# Designing a minibinder against a plasmid stabilization system protein

The target is a plasmid stabilization system protein from Sphaerospermopsis, or possibly one domain of it.

Target sequence: MNIAWTPKSLRSFKRLIRKYPNLRPLIEQTLLQLAEDPFYPSLRTHKLKGELANVWSCSIDYNYRILFEFVENTEDQQEAILLLNLGTHDEVY

Starting binder: MSEDEKEIIDDLIDVILFLYPSSKGISIKIDADDDEKRVYSKDNVIIPFSDNILIIPISDNEYFVVDLKEKDDRNIFFIKFKKQ

Modelled complex:
Amino acid sequence: MNIAWTPKSLRSFKRLIRKYPNLRPLIEQTLLQLAEDPFYPSLRTHKLKGELANVWSCSIDYNYRILFEFVENTEDQQEAILLLNLGTHDEVY
Amino acid sequence: MSEDEKEIIDDLIDVILFLYPSSKGISIKIDADDDEKRVYSKDNVIIPFSDNILIIPISDNEYFVVDLKEKDDRNIFFIKFKKQ
Repeated sequence: MNIAWTPKSLRSFKRLIRKYPNLRPLIEQTLLQLAEDPFYPSLRTHKLKGELANVWSCSIDYNYRILFEFVENTEDQQEAILLLNLGTHDEVY
Repeated sequence: MSEDEKEIIDDLIDVILFLYPSSKGISIKIDADDDEKRVYSKDNVIIPFSDNILIIPISDNEYFVVDLKEKDDRNIFFIKFKKQ
């Protein structure tokens, strides 16, 4: 499954790895696992309140999360994961 | 190209360079004086920005295709690695 980005998630990724450079390998591993199977148990994926936004959350580790939604790429009709935000629990809510 | 679009493309290029090791050592710049839809990569490579597609060449036969779409009033970037 492909990973897609918004301007916000691009900036959040850059900010997070600049502020916490030791997180970079964890984020990379989490993105790879998310692309392979978004419901892999260690991700602890769950849907957030506000069902109209269709937003899901997964864990990078205890303190850091990725917010995302499922989207369809109209070019090839393949499902993709749209990253909405990355950061600490307090930053993403 | 607007200043906001240039900043978003800079962020996109930085993410690609961070996440894709085969892009190591590639420096990509946007020409700020160019009114055309152009994006730049290491040295003299000009990346066409047409309609909703941006192509970022890495080597002679490797490139990234970035598909820009709008959904729910948001810009969305689909990034695919291609090898010919």

Every structure and every effect on binding described here comes from computation, not experiment.

## Step 1: p.Phe78Asn

Does the binder gain or lose predicted affinity with p.Phe78Asn, compared with the starting design?

Prediction: It loses a great deal, so the starting design remains the current lead. Phe78, on binder strand 5, rests against target Ala4 and Asn73. With asparagine, no reliable complex emerges, suggesting that a small polar amide cannot stand in for the ring.

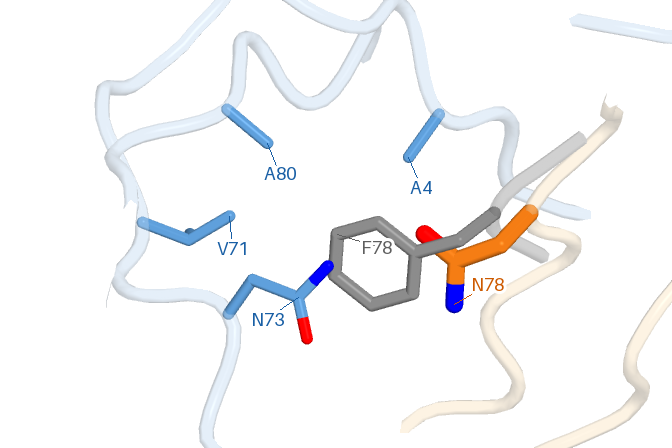
Binder p.Phe78Asn, with the old side chain gray, the new one orange, and target Ala4, Val71, Asn73 and Ala80 blue. Each close-up shows one of several predicted models, with close polar atoms joined by dashes; the text goes by what most predictions agree on, which may be fewer bonds.

## Step 2: p.Phe78Leu

What is the net effect on modelled binding when the current lead receives p.Phe78Leu?

Prediction: A large net loss. Leucine keeps the position hydrophobic, yet the binder cannot be placed with confidence. Hydrophobicity alone is apparently insufficient beside target Ala4 and Asn73.

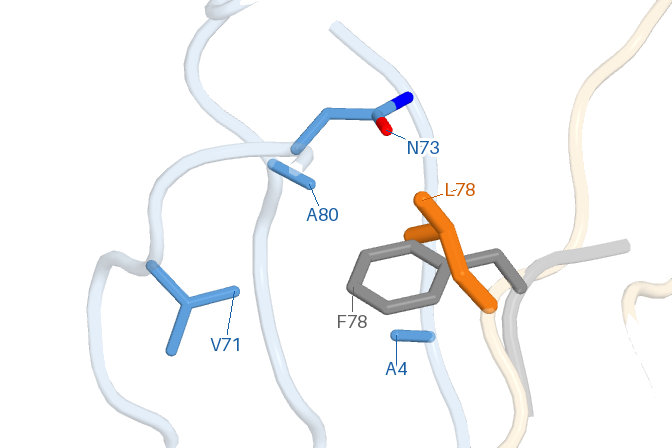
Binder p.Phe78Leu with target Ala4, Val71, Asn73 and Ala80.

## Step 3: p.Asn75Glu

Is the p.Asn75Glu variant expected to retain, exceed or fall short of the current lead's binding?

Prediction: It roughly retains it and is not adopted. Both side chains on binder strand 5 touch target Pro7, a contact that seems indifferent to the added charge.

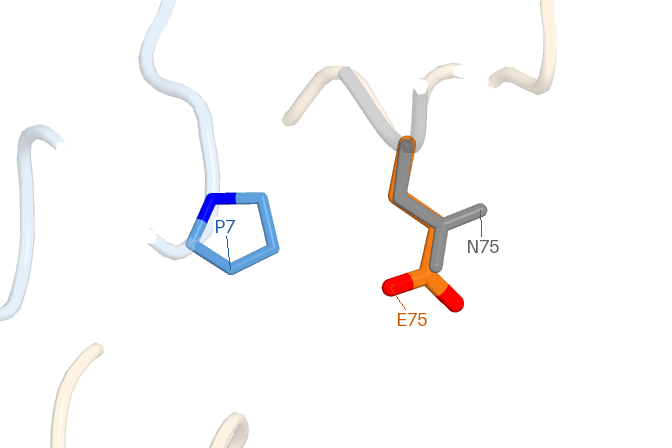
Binder p.Asn75Glu beside target Pro7.

## Step 4: p.Asp67Gly and p.Lys71Phe

Does predicted affinity rise or fall with p.Asp67Gly and p.Lys71Phe together?

Prediction: It falls sharply. On the lead's strand 4, Asp67 lies near the like-charged target Glu75, and Lys71 touches target Val71. The variant has no dependable bound position. Glycine may loosen the strand, but neither replacement is tested alone.

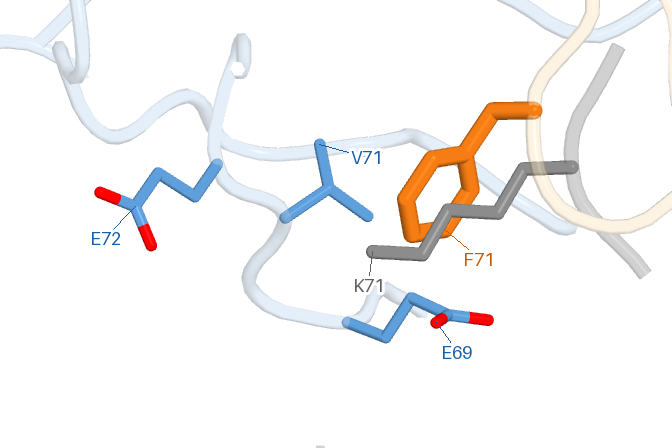
Binder p.Lys71Phe with target Glu69, Val71 and Glu72.

## Step 5: p.Leu12Arg

What net effect does p.Leu12Arg have on computed binding?

Prediction: A large net loss. Leu12, on binder helix 1, meets target Leu10, whereas the variant's placement is uncertain. A long, charged side chain probably suits this hydrophobic contact poorly.

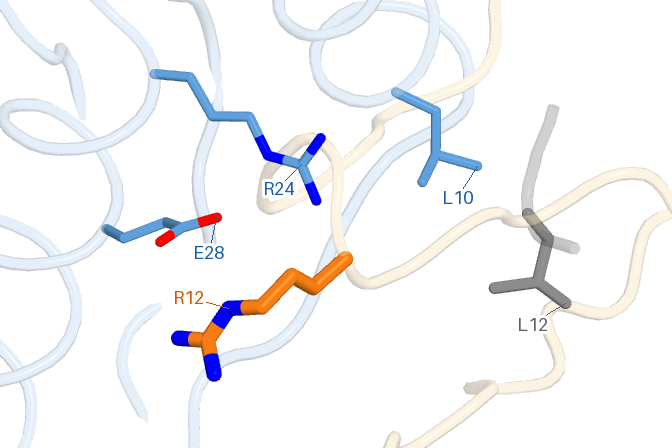
Binder p.Leu12Arg, overlaid on the earlier design's pose, with target Leu10, Arg24 and Glu28.

## Step 6: p.Leu19Ala and p.Lys69Arg

With p.Leu19Ala and p.Lys69Arg, does modelled binding match, exceed or fall short of the current lead's?

Prediction: It falls far short. In the lead, helix residue Leu19 lies against target Trp5 and Phe13, and strand residue Lys69 against target Glu75. No trustworthy complex results for the variant. Alanine may leave the aromatic patch uncovered, although the arginine could also contribute.

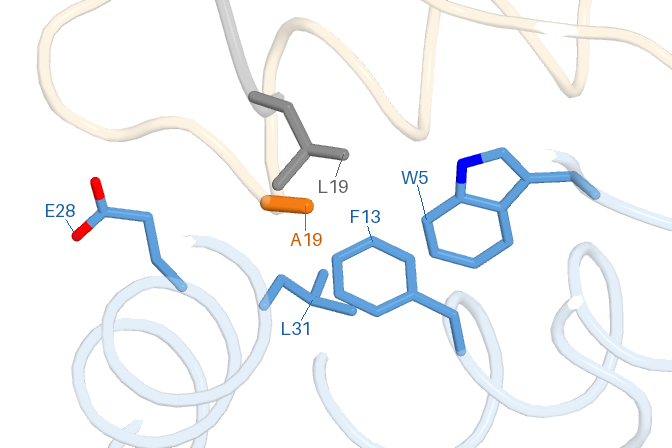
Binder p.Leu19Ala with target Trp5, Phe13, Glu28 and Leu31.

## Step 7: p.Leu12Met and p.Phe78Tyr

Does a variant carrying p.Leu12Met and p.Phe78Tyr gain or lose predicted affinity?

Prediction: It loses heavily. Binder Leu12 ordinarily meets target Leu10, and binder Phe78 meets target Ala4 and Asn73. Both replacements are conservative, yet the binding arrangement becomes uncertain. Methionine's flexibility, tyrosine's hydroxyl or both could be responsible.

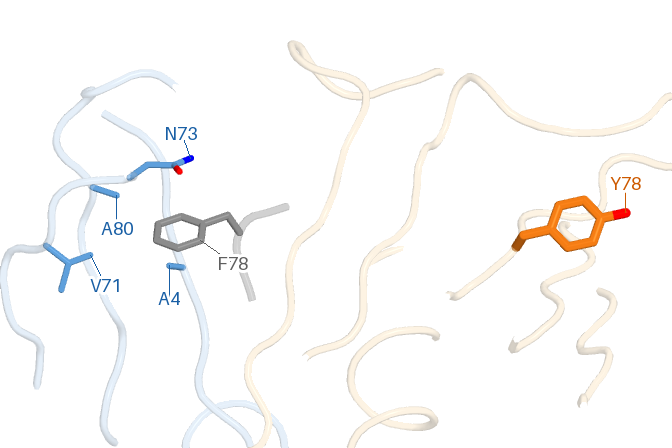
Binder p.Phe78Tyr, overlaid on the earlier design's pose, with target Ala4, Val71, Asn73 and Ala80.

## Step 8: p.Asp11Gln and p.Lys71Thr

What is the net effect of p.Asp11Gln plus p.Lys71Thr on expected binding?

Prediction: A large net loss. The lead's helix residue Asp11 forms a salt bridge with target Lys14, which neutral glutamine cannot reproduce. Threonine may also be too short to replace binder Lys71 against target Val71. The variant docks unreliably, and the two effects cannot be separated.

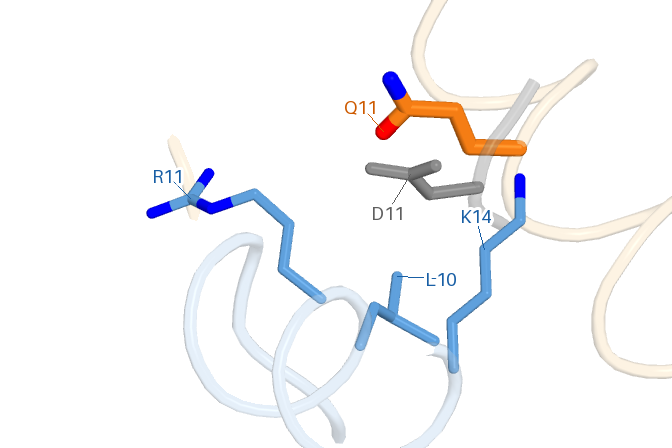
Binder p.Asp11Gln with target Leu10, Arg11 and Lys14.

## Step 9: p.Leu12Phe and p.Phe78His

Does pairing p.Leu12Phe with p.Phe78His retain, exceed or fall short of the current lead's computed binding?

Prediction: It falls far short, with no convincing complex. Phenylalanine may be too bulky beside target Leu10, or histidine too polar for the patch at target Ala4 and Asn73, but the cause is not isolated.

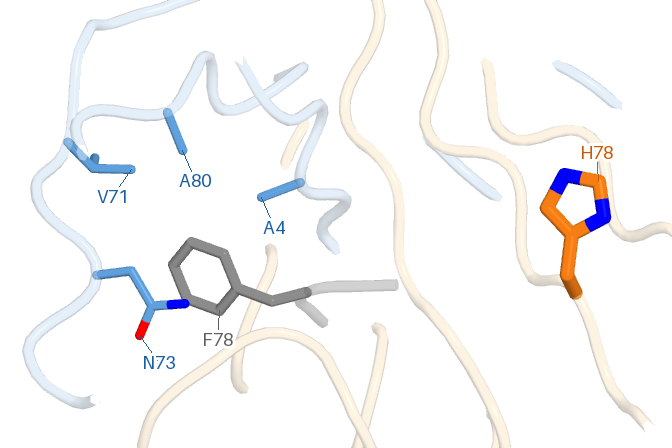
Binder p.Phe78His, overlaid on the earlier design's pose, with target Ala4, Val71, Asn73 and Ala80.

## Step 10: p.Glu70Lys

Does p.Glu70Lys raise or lower predicted affinity?

Prediction: Neither; affinity is about the same, and the lead stays unchanged. This position on binder strand 4 makes no lasting target contact before or after, which probably explains why reversing its charge matters little.

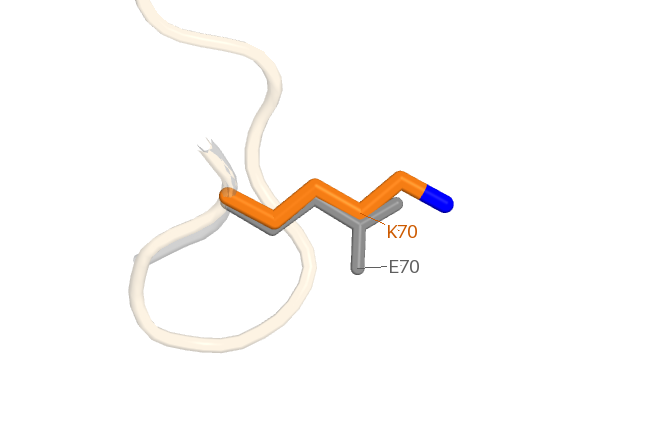
Binder p.Glu70Lys, with no target residue near enough to draw.

## Step 11: p.Leu12Tyr

What net change in modelled binding follows from p.Leu12Tyr?

Prediction: A large loss. With tyrosine replacing the leucine that touches target Leu10, the binder has no well-defined placement. This helix position may need leucine's compact, nonpolar shape.

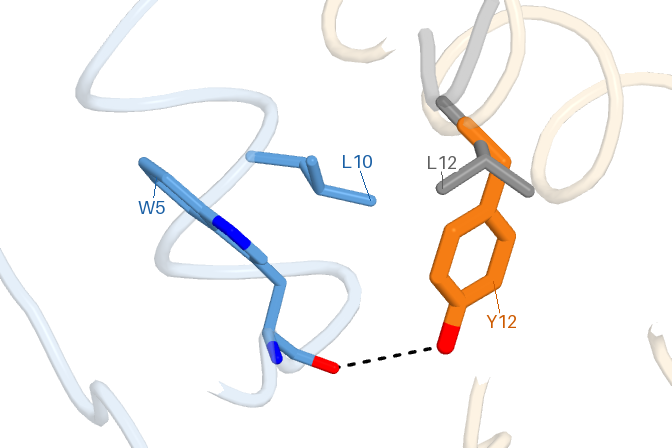
Binder p.Leu12Tyr with target Trp5 and Leu10.

## Step 12: p.Lys69Gln

Is the p.Lys69Gln variant expected to retain, exceed or fall short of the current lead's binding?

Prediction: It exceeds it and becomes the current lead. On binder strand 4, lysine leans against target Glu75. Glutamine instead hydrogen-bonds to target Asn73 and Thr74, including the latter's backbone. An amide can both donate and accept hydrogen bonds, which plausibly suits this polar stretch.

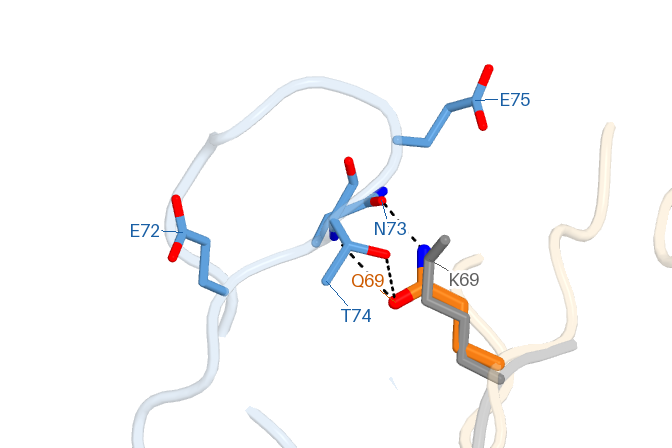
Binder p.Lys69Gln with target Glu72, Asn73, Thr74 and Glu75.

## Step 13: p.Phe18Ile

Does the current lead gain or lose predicted affinity with p.Phe18Ile?

Prediction: It gains affinity, and Ile18 is carried forward with Gln69. Phe18, on binder helix 1, touches target Phe13, Ile17 and Arg24. Isoleucine keeps only the Phe13 contact and the backbone hydrogen bond to Arg24. A smaller side chain might let the helix settle better, but the contacts alone do not explain the gain.

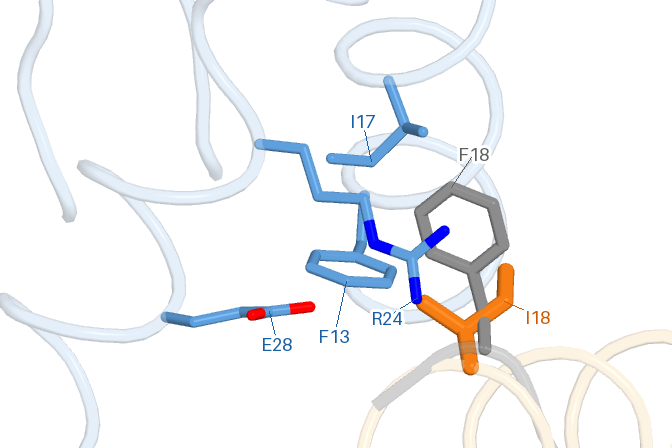
Binder p.Phe18Ile with target Phe13, Ile17, Arg24 and Glu28.

## Step 14: p.Ile76Phe

What is the net effect of p.Ile76Phe on computed binding?

Prediction: A large net loss. Either residue on binder strand 5 reaches target Leu82. However, binder Phe78 loses a contact with target Val71, and binder Lys80 loses its salt bridge with target Asp76. The larger ring may push the strand out of position.

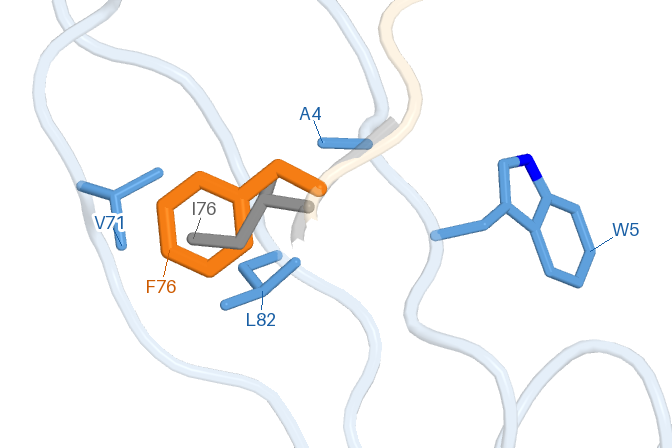
Binder p.Ile76Phe with target Ala4, Trp5, Val71 and Leu82.

## Step 15: p.Leu12Pro

With p.Leu12Pro, does modelled binding match, exceed or fall short of the current lead's?

Prediction: It falls far short, and no reliable bound structure emerges. Proline lacks the backbone hydrogen bond donor that a helix uses, so it probably distorts binder helix 1 besides removing leucine's contact with target Leu10.

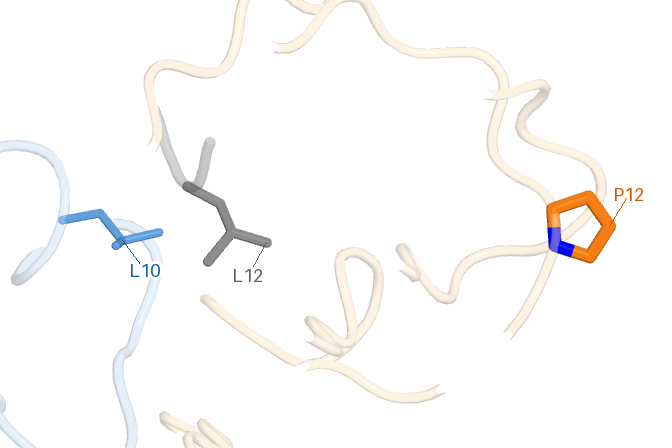
Binder p.Leu12Pro, overlaid on the earlier design's pose, with target Leu10.

## Step 16: p.Asp67Gln

Does the p.Asp67Gln variant gain or lose predicted affinity?

Prediction: Neither; affinity is roughly conserved, and the lead keeps Asp67. Glutamine on binder strand 4 removes a negative charge near target Glu75 and hydrogen-bonds to target Asn73, while binder Phe77 picks up contact with target Trp5. These attractive-looking changes bring no clear benefit.

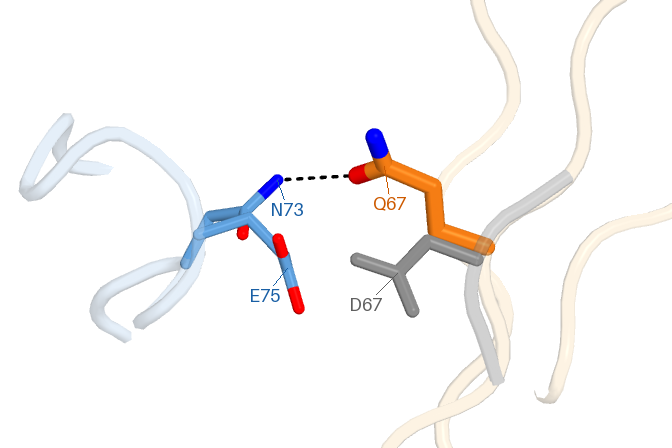
Binder p.Asp67Gln with target Asn73 and Glu75.

## Step 17: p.Ser50Gly and p.Phe77Leu

What net effect do p.Ser50Gly and p.Phe77Leu have on expected binding?

Prediction: A net gain, and both join the current lead. Binder loop position 50 has no persistent target contact either way. On strand 5, Leu77 keeps the backbone-to-backbone hydrogen bond with target Trp5 but gives up phenylalanine's contacts with target Thr6, Pro7 and Leu10.

The helix contacts shift too. Binder Asp11, Ile18 and Leu19 now touch target Leu10, Arg18 and Ile17, respectively. Packing is lost between binder Asp11 and target Lys14, and between binder Val15 and target Trp5 and Leu10. The helix may sit more favorably, but neither replacement can be credited alone.

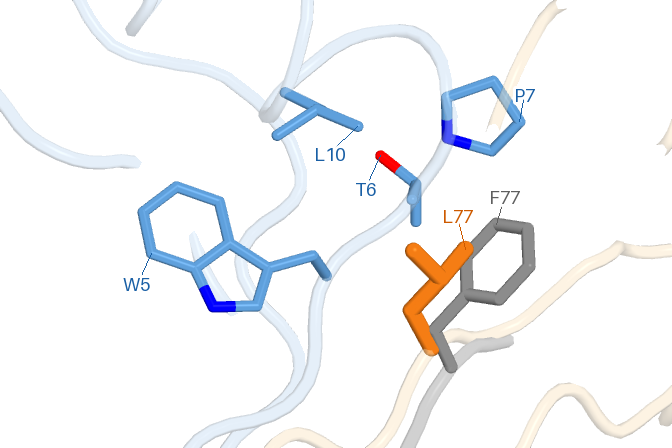
Binder p.Phe77Leu with target Trp5, Thr6, Pro7 and Leu10.

## Step 18: p.Asp67Gln and p.Lys71Arg

Does a variant with p.Asp67Gln and p.Lys71Arg retain, exceed or fall short of the current lead's computed binding?

Prediction: It falls far short. On binder strand 4, Asp67 only grazes target Glu75, whereas Gln67 rests against it and hydrogen-bonds to target Asn73. Arg71 keeps lysine's hydrogen bond to the backbone of target Glu72.

Binder Asp11 and Val15 recover the packing lost in step 17. However, binder Ile18 leaves target Arg18, and binder Leu19 loses both its contact with target Ile17 and its backbone hydrogen bond to target Arg24. This shift may underlie the loss. Arginine is the likelier cause, given step 16, but that step uses a different lead.

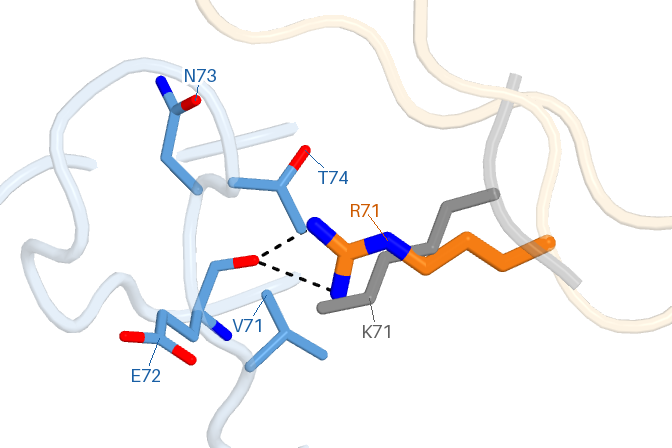
Binder p.Lys71Arg with target Val71, Glu72, Asn73 and Thr74.

## What this target wants from a binder

The best design is the lead from step 17, carrying p.Phe18Ile, p.Ser50Gly, p.Lys69Gln and p.Phe77Leu. Its interface is modelled with confidence, and its predicted binding is far better than the starting design's.

Final binder: MSEDEKEIIDDLIDVILILYPSSKGISIKIDADDDEKRVYSKDNVIIPFGDNILIIPISDNEYFVVDLQEKDDRNILFIKFKKQ

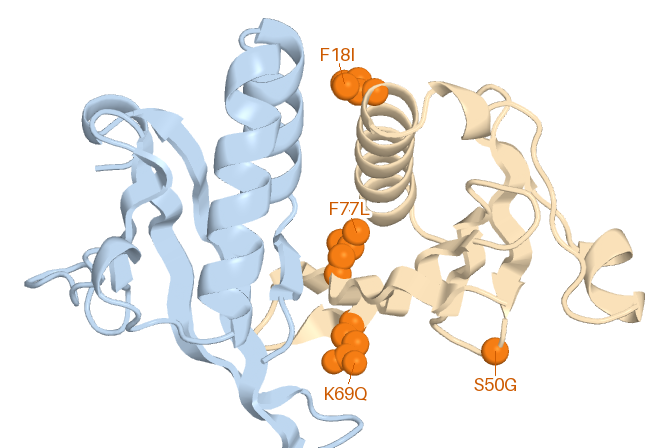
The whole final complex, with the target pale blue, the binder pale orange, and side chains that differ from the start as orange spheres.

On binder helix 1, the predictions favor aliphatic side chains: Ile8 against target Pro7, Leu12 against target Leu10, and Val15, Ile18 and Leu19 around target Phe13 and Ile17. Beside them, the binder's acidic Asp11 and Asp14 pair with target Lys14, and Asp14 also with target Arg18.

On binder strand 5, they favor backbone pairing between Leu77 and target Trp5, flanked by closely fitting hydrophobic residues. Binder Ile76, Phe78 and Ile79 meet target Leu82, Ala4 and Trp5, respectively, while binder Arg74 forms a salt bridge with target Glu69. On strand 4, they favor an amide at position 69 for target Asn73 and Thr74, and keeping Lys71 by the backbone of target Glu72.

The single replacements at binder positions 67, 70 and 75 make little computed difference. The predictions argue against replacing Leu12 or Phe78, or enlarging Ile76 to phenylalanine. Changes at binder Asp11, Leu19 and Lys71 also look risky, although that evidence comes only from paired replacements.